# A minibinder against a plant PAS domain protein

## The starting interface

The target was a PAS domain-containing protein from Pentapetalae, and the starting design was a 69-residue minibinder built from a β-sheet and a C-terminal helix.

Target sequence: MKGQEAVHGSGKRLKCAKNVEQEQENEEEEGGEEEEEEEGSELPSKPGNFYYPMVPSAFVVSDALEPDFPIIYVNTVFENFTGYRADEVLGRNCRFLQYRDPRAQRRHPLVDPVVVSEIRRCLEEGFEFQGELLNFRKDGTPLVNRLRLAPIHDDDGTVTHIIGIQVFSEANIDLSRVSVSGF

Starting design: MKVKLRLYSDEYGTYYYDVIELPNGNKITRVYDENGRLVELSDQEGRPFARDSKKGRKILERLMELLEQ

The predicted pose of the binder on its target:
Amino acid sequence: MKGQEAVHGSGKRLKCAKNVEQEQENEEEEGGEEEEEEEGSELPSKPGNFYYPMVPSAFVVSDALEPDFPIIYVNTVFENFTGYRADEVLGRNCRFLQYRDPRAQRRHPLVDPVVVSEIRRCLEEGFEFQGELLNFRKDGTPLVNRLRLAPIHDDDGTVTHIIGIQVFSEANIDLSRVSVSGF
Amino acid sequence: MKVKLRLYSDEYGTYYYDVIELPNGNKITRVYDENGRLVELSDQEGRPFARDSKKGRKILERLMELLEQ
Repeated sequence: MKGQEAVHGSGKRLKCAKNVEQEQENEEEEGGEEEEEEEGSELPSKPGNFYYPMVPSAFVVSDALEPDFPIIYVNTVFENFTGYRADEVLGRNCRFLQYRDPRAQRRHPLVDPVVVSEIRRCLEEGFEFQGELLNFRKDGTPLVNRLRLAPIHDDDGTVTHIIGIQVFSEANIDLSRVSVSGF
Repeated sequence: MKVKLRLYSDEYGTYYYDVIELPNGNKITRVYDENGRLVELSDQEGRPFARDSKKGRKILERLMELLEQ
């Protein structure tokens, strides 16, 4: 009985309107000549390069006023790296990234329990967290998640949201059943 | 500078947006009403960060701080 199911509604914002009345970017080509060289981003091709800041990262926002910190937002980078679409993760706690088989809903044995415990403590106490942990794409491919969590306070000092920033990279891990003390 | 683009209109007026780029290259859409007030912060898929623009602004500010470290 975990409040994993976020029964809370999605946002009712002003977007979502069908824009049928005009070509929305007609005016843009008149003003913005030549500066937008939207050339695909350059490929990072350096060894040991998990660190460089100019790569867009995945980020997640969770609601800290609801039980178990349900996700209310993920960006497209998150979707691309994890293989999960936003509509299948909203309302859930991010721990599902620790499941190799998403249907099992069970943390994979190679995920470091000390890191997981520290994340939970930081969330519950409103502290920032920074560290790495093993995660998995929806298809079971292992990832290293260099995770940063930070609380957002309202004007009264109450933590209302948690931002999660993730830099994912492929994990070079042998996933054959290495026993944890013979299990 | 950057021109806000028309996004849509409803019974309360016309809404405009621009796109800003964060230090790490992520892009955020800011939506304004016709009085220039920020009414929504979202990604380029139209997903808002929070339930209202005031909370969205705080999230954006914090995100920019974190990314500049």

The binder's helix lay across the target's sheet, where binder residues I59, L63, L66 and L67 covered a largely hydrophobic patch formed by target residues F59, V61, A150, I152, I163 and I165. At its rim, the binder's K58 and R62 made salt bridges with the target's D155 and E128. Nearby, D43, R47 and F49 of the binder gathered around the target's Y73, while binder residues N24 and N26 hydrogen-bonded to target S57.

All structures and effects on binding described here were computed, and none was measured. Each candidate was made from, and compared with, the best design so far, called the template.

## The Y73 edge and the binder's tail

F49I, in the binder's fifth strand, made computed binding go up. The phenylalanine had rested against the target's Y73 alone, whereas isoleucine reached both Y73 and F59. A compact, branched side chain may have fitted better between these rings. The binder also shifted, gaining hydrogen bonds to target T76 and the P151 backbone while its I59 lost some contact. This candidate became the template.

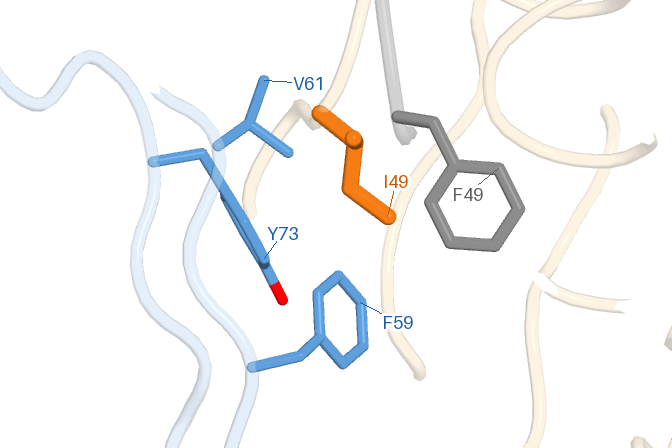
F49I with target F59, V61 and Y73; in the close-ups, the old side chain is gray, the new one orange and the target's residues blue. Here and below, any dashes link polar atoms that lie close in one sampled model; the text counts only contacts that most of the models share.

With Q69I, at the binder's last residue, the candidate ranked far worse and could not be placed reliably on the target. The glutamine had hydrogen-bonded to target R148 in the starting design, but in the template it only grazed R148, K46, F50 and Y52. An exposed end may favor a polar side chain, although such light contacts do not explain so large a loss.

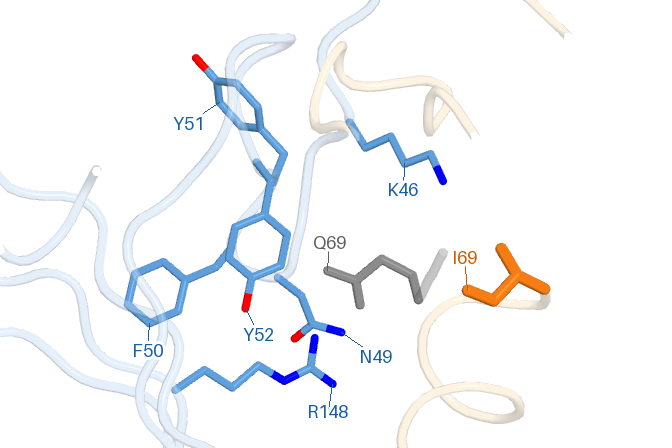
Q69I, laid onto the earlier design's pose, with target residues including K46, F50, Y52 and R148.

## The binder's loops

The modelled interaction got weaker with Y12M/E40F/G46D. The binder's Y12 had leaned on target V7, while E40 and G46 had brushed target K12, and none of their replacements held a steady contact. In the shifted pose, binder I49 lost the target's F59, and the hydrogen bond to T76 disappeared. The cost could not be assigned to any one edit.

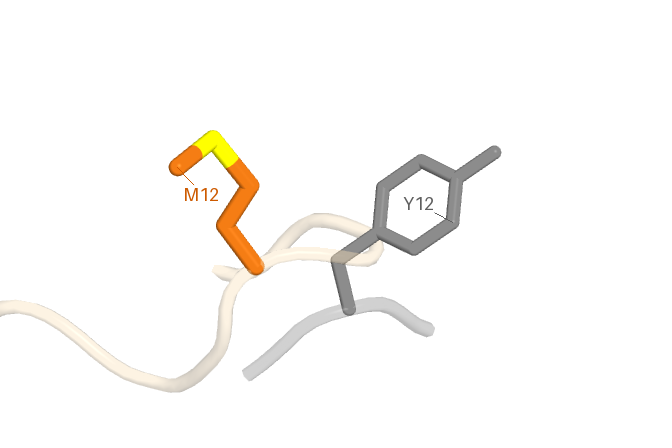
Y12M, with the old binder laid onto the new pose and no target residue close enough to be drawn.

V3R/P48I/K55V ranked better and became the template. Near the binder's N-terminus, arginine made a hydrogen bond to target Q22 where valine had made no lasting contact. Position 48 stayed at the fringe of target Y73. Valine at 55, just before the helix, kept the lysine's contact with target H161 using a shorter, uncharged side chain. The helix also settled differently, bringing binder K58 against target H153 and binder I59 back against target I163, although the bonds to T76 and P151 were lost. Any of the edits could have contributed.

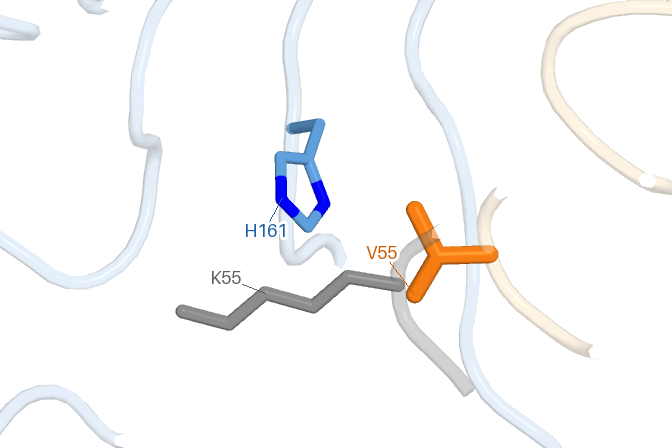
K55V with target H161.

## The polar edge and the helix face

Computed binding went down for S9K/N26Q/E45D. In the binder's third strand, N26 had touched target P56 and hydrogen-bonded to S57. The longer glutamine instead lay against target F59 and bonded to Y73 and N75. Binder D45 made a hydrogen bond to target T76, which the glutamate had only skimmed, and position 9 stayed out of contact. Binder L66, meanwhile, lost target I163. New hydrogen bonds were not enough to improve this combination, and the template stayed.

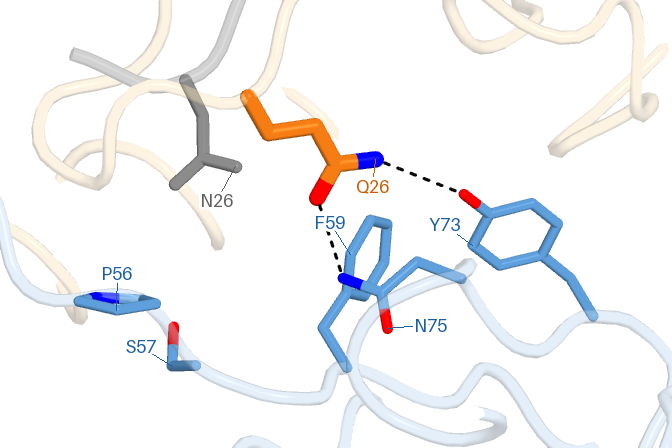
N26Q with target P56, S57, F59, Y73 and N75.

Y16H/R47Q/L66D ranked far worse, leaving no dependable model of the complex. The binder's Y16 had made no steady contact, but the other two positions were well engaged. R47 had lain along target Y73, bonded to the V74 backbone and paired with E79, a salt bridge that glutamine cannot make. L66 had covered target A150, I163, I165 and part of R148, so aspartate would put a charge on a mostly nonpolar surface. Either change was a plausible cause.

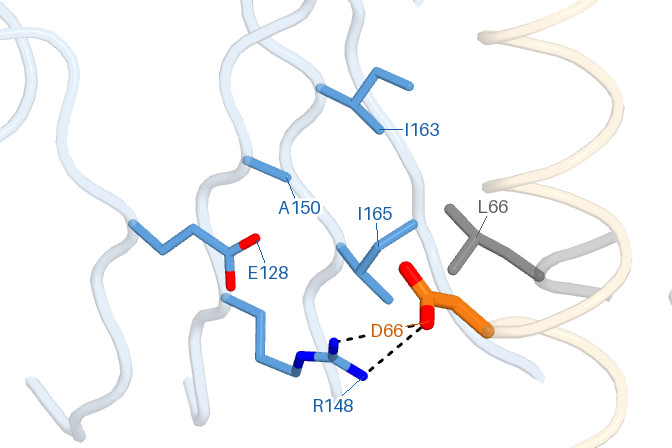
L66D with target E128, R148, A150, I163 and I165.

K58Y, early in the binder's helix, weakened the modelled interaction. Lysine had run alongside target I152, H153 and D154 and ended in a salt bridge with D155. Tyrosine kept I152 and D154, but lost H153 and offered D155 only a hydrogen bond. Small gains elsewhere did not compensate, which suggests that this acidic target loop prefers a positive partner.

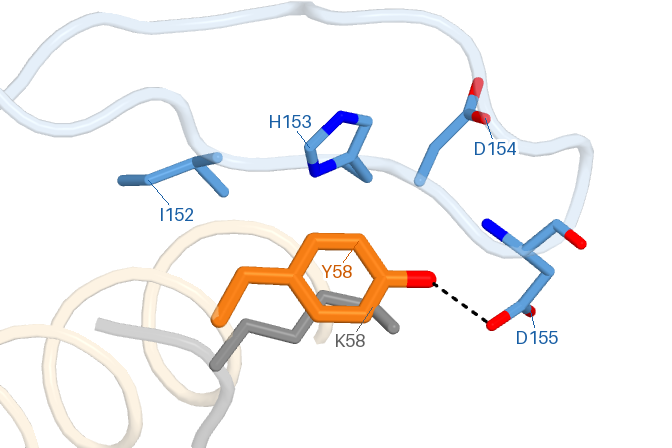
K58Y with target I152, H153, D154 and D155.

The candidate carrying N26L/S42A/E61N ranked worse. Binder positions 42 and 61 had no steady target contact before or after. Leucine at 26 could not reproduce the asparagine's hydrogen bonds to target S57, and made only glancing contact with S57, F59 and N75. Giving up polar bonds without gaining close packing was the likeliest cost, though that edit was not tested alone.

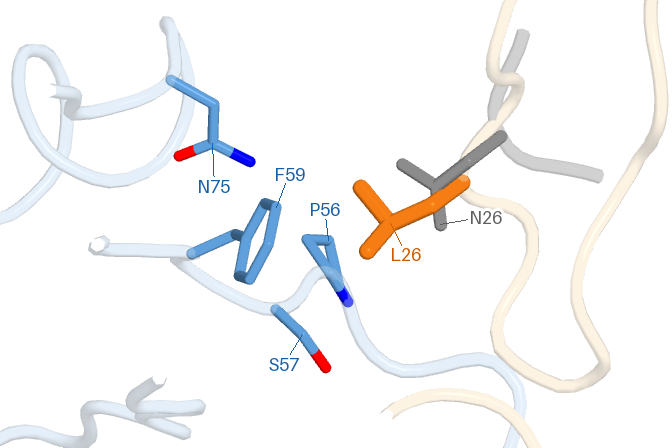
N26L with target P56, S57, F59 and N75.

With Y16N/N24I/N26P, computed binding fell sharply and the binder's position became uncertain. Its N24 and N26 had both hydrogen-bonded to target S57, and neither new side chain could do so. Proline, which lacks a backbone NH, may also have distorted the third strand. Y16 had not held the target, but replacing it could have affected the binder's own fold.

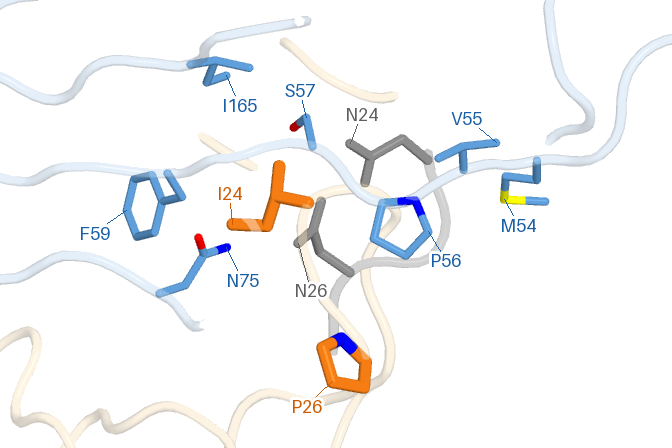
N24I and N26P, laid onto the earlier design's pose, with target residues including P56, S57, F59 and N75.

Y12N/I48E/L63M made the modelled interaction weaker. Binder position 12 was by now out of contact, and position 48 remained marginal. The clearest change was in the middle of the helix, where L63 had touched target F59, I163 and I165 but methionine reached only F59. Binder K58 also slipped away from target H153 and D154. Leucine's branched shape may have filled the patch better, although the accompanying edits left this uncertain.

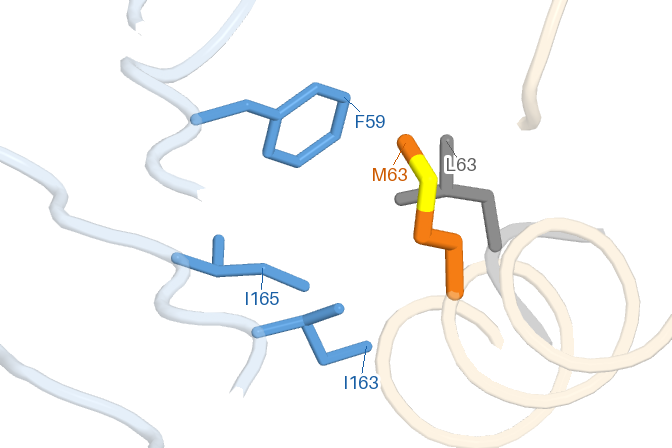
L63M with target F59, I163 and I165.

## The binder's sheet and its connecting loops

I48T left computed binding about the same. The binder's isoleucine had lightly touched target R13 and Y73, and threonine still grazed Y73. With so little surface involved, a hydrophobic side chain apparently offered no advantage over a small polar one. The template kept I48.

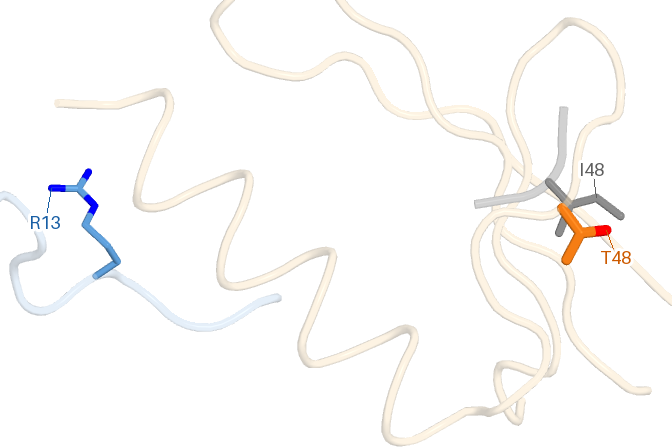
I48T with target R13.

L5K also ranked level with the template and was not kept. Leucine in the binder's N-terminal loop had rested on target Q22, while lysine found no steady partner, despite the many glutamates in that stretch of the target. The lost contact seemed to be worth little.

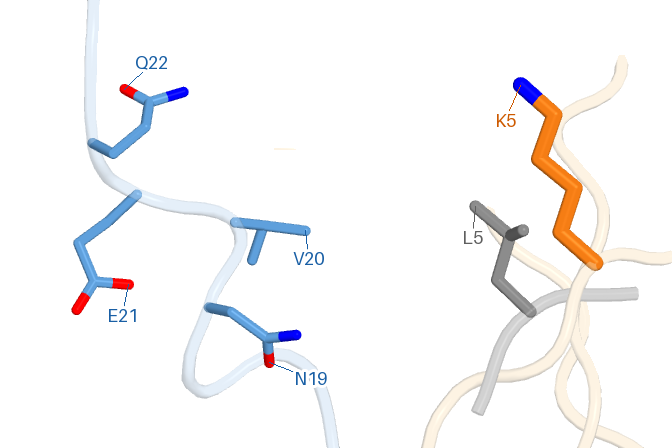
L5K with target N19, V20, E21 and Q22.

For D52W, in the binder's fifth strand, computed binding went down a long way. Neither aspartate nor tryptophan made steady contact with the target. The pose shifted and binder L66 lost target I163, but the contacts did not account for the size of the drop. The bulky ring may have disturbed the binder's approach to its helix.

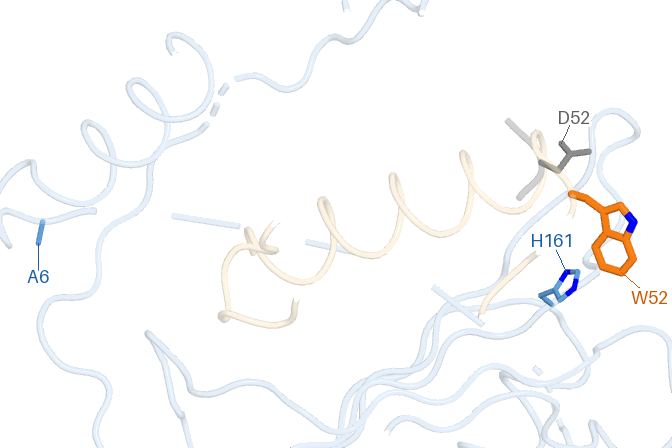
D52W with target A6 and H161.

Y12F made no appreciable difference to the ranking. Neither ring at this binder loop position engaged the target, so removing the hydroxyl broke no bond across the interface. The template was unchanged.

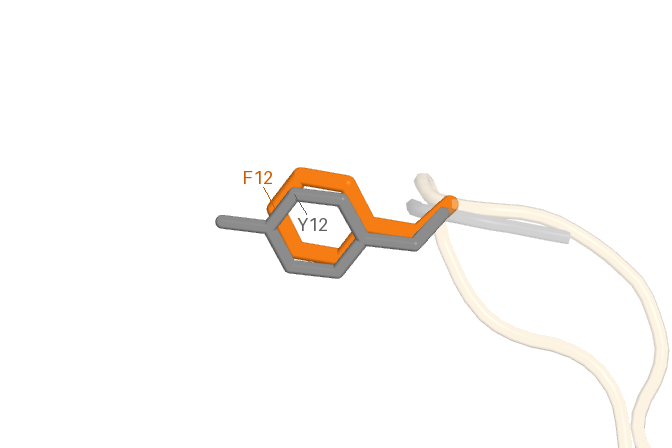
Y12F, with the old binder laid onto the new pose and no target residue close enough to be drawn.

The modelled interaction held steady with Y15E, in the binder's second strand. Exchanging an aromatic ring for a negative charge is a large chemical change, but neither side chain had a lasting target contact. The edit was not carried forward.

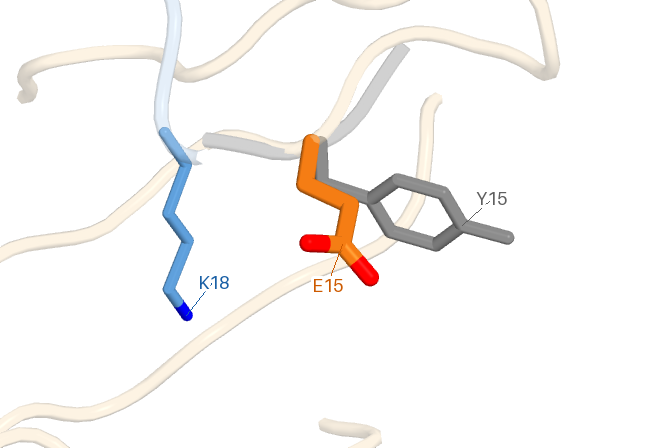
Y15E, with the old binder laid onto the new pose, beside target K18.

Y32R, in the binder's third strand, ranked about the same and was likewise left out. Arginine formed no stable pair with the target's glutamates, and tyrosine had made no steady contact either. Binder L66 again lost target I163, suggesting that this loss alone was not what had penalized earlier candidates.

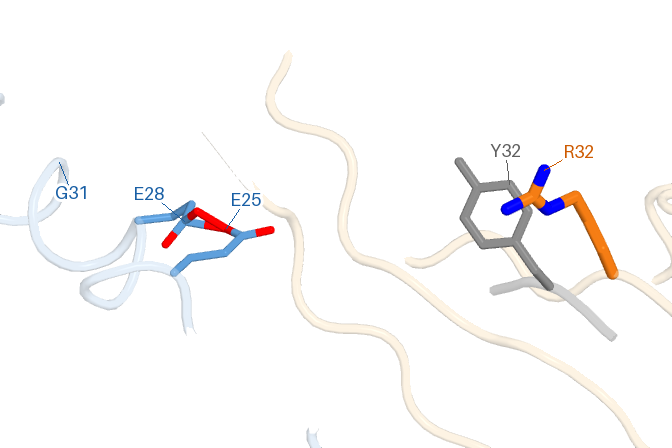
Y32R with target E25, E28 and G31.

S9K/N26Q/E68A raised computed binding and became the template. Binder Q26 again exchanged the asparagine's contacts at target P56 and S57 for packing against F59 and hydrogen bonds to Y73 and N75. Positions 9 and 68 made no steady contact. As the pose adjusted, binder V55 met target I152 and D154, and binder D52 met target H161. Binder N24, R47 and K54 lost polar links to the target's S57, V74 and D155, respectively.

On the same template, S9K/N26Q had ranked worse when accompanied by E45D. The difference therefore lay in omitting E45D, adding E68A, or both, and the glutamine could not take the credit alone. Removing a negative charge near an acidic target may have helped, but the contacts did not settle this.

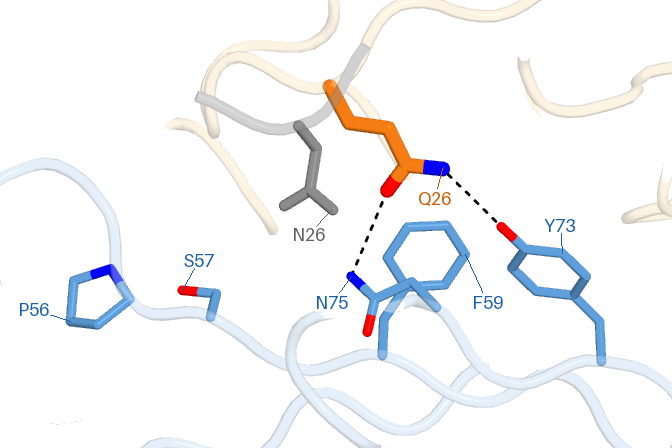
N26Q with target P56, S57, F59, Y73 and N75.

## The assembled interface

The best design overall carried V3R/S9K/N26Q/P48I/F49I/K55V/E68A. It ranked far better than the starting design, and its interface was predicted with confidence.

Final design: MKRKLRLYKDEYGTYYYDVIELPNGQKITRVYDENGRLVELSDQEGRIIARDSKVGRKILERLMELLAQ

The helix still covered the target's sheet. In addition, binder K4, R6, Y8 and Y17 lay against a helical stretch of the target at A17, V20, E21 and E29, with R6 forming a salt bridge to E21.

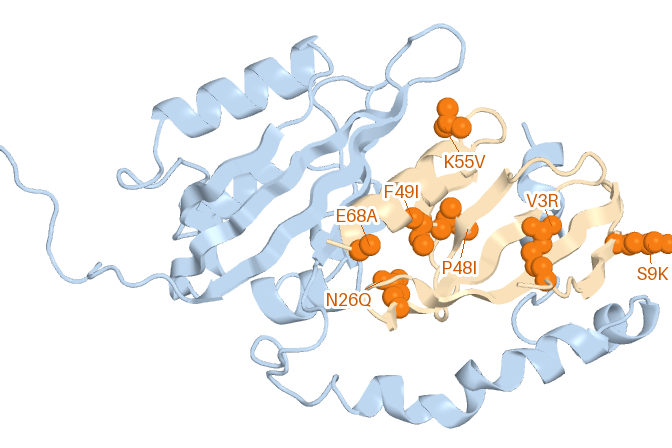
The whole final complex, with the target pale blue, the binder pale orange and the side chains that differ from the start as orange spheres.

## What the target wants

The predictions favor branched hydrophobic side chains at binder positions 59, 63, 66 and 67, covering the target's F59, A150, I152, I163 and I165, and an isoleucine at 49 that reaches both F59 and Y73. Around this core, they favor positive charges at binder positions 47, 58 and 62, facing the target's E79, D155 and E128. Binder position 26 appears to need an amide that can hydrogen-bond, D43 supplies a further bond to target Y73, and the tail fares better with glutamine than isoleucine at 69.

The changes to avoid, on these predictions, are tyrosine at binder position 58 and tryptophan at 52. Evidence from combined edits also argues against a charge at 66, methionine at 63, loss of the arginine at 47, and nonpolar residues at 24 and 26. Binder positions 5, 12, 15, 32 and 48 tolerated the single edits tried, but gained nothing from them in computed binding.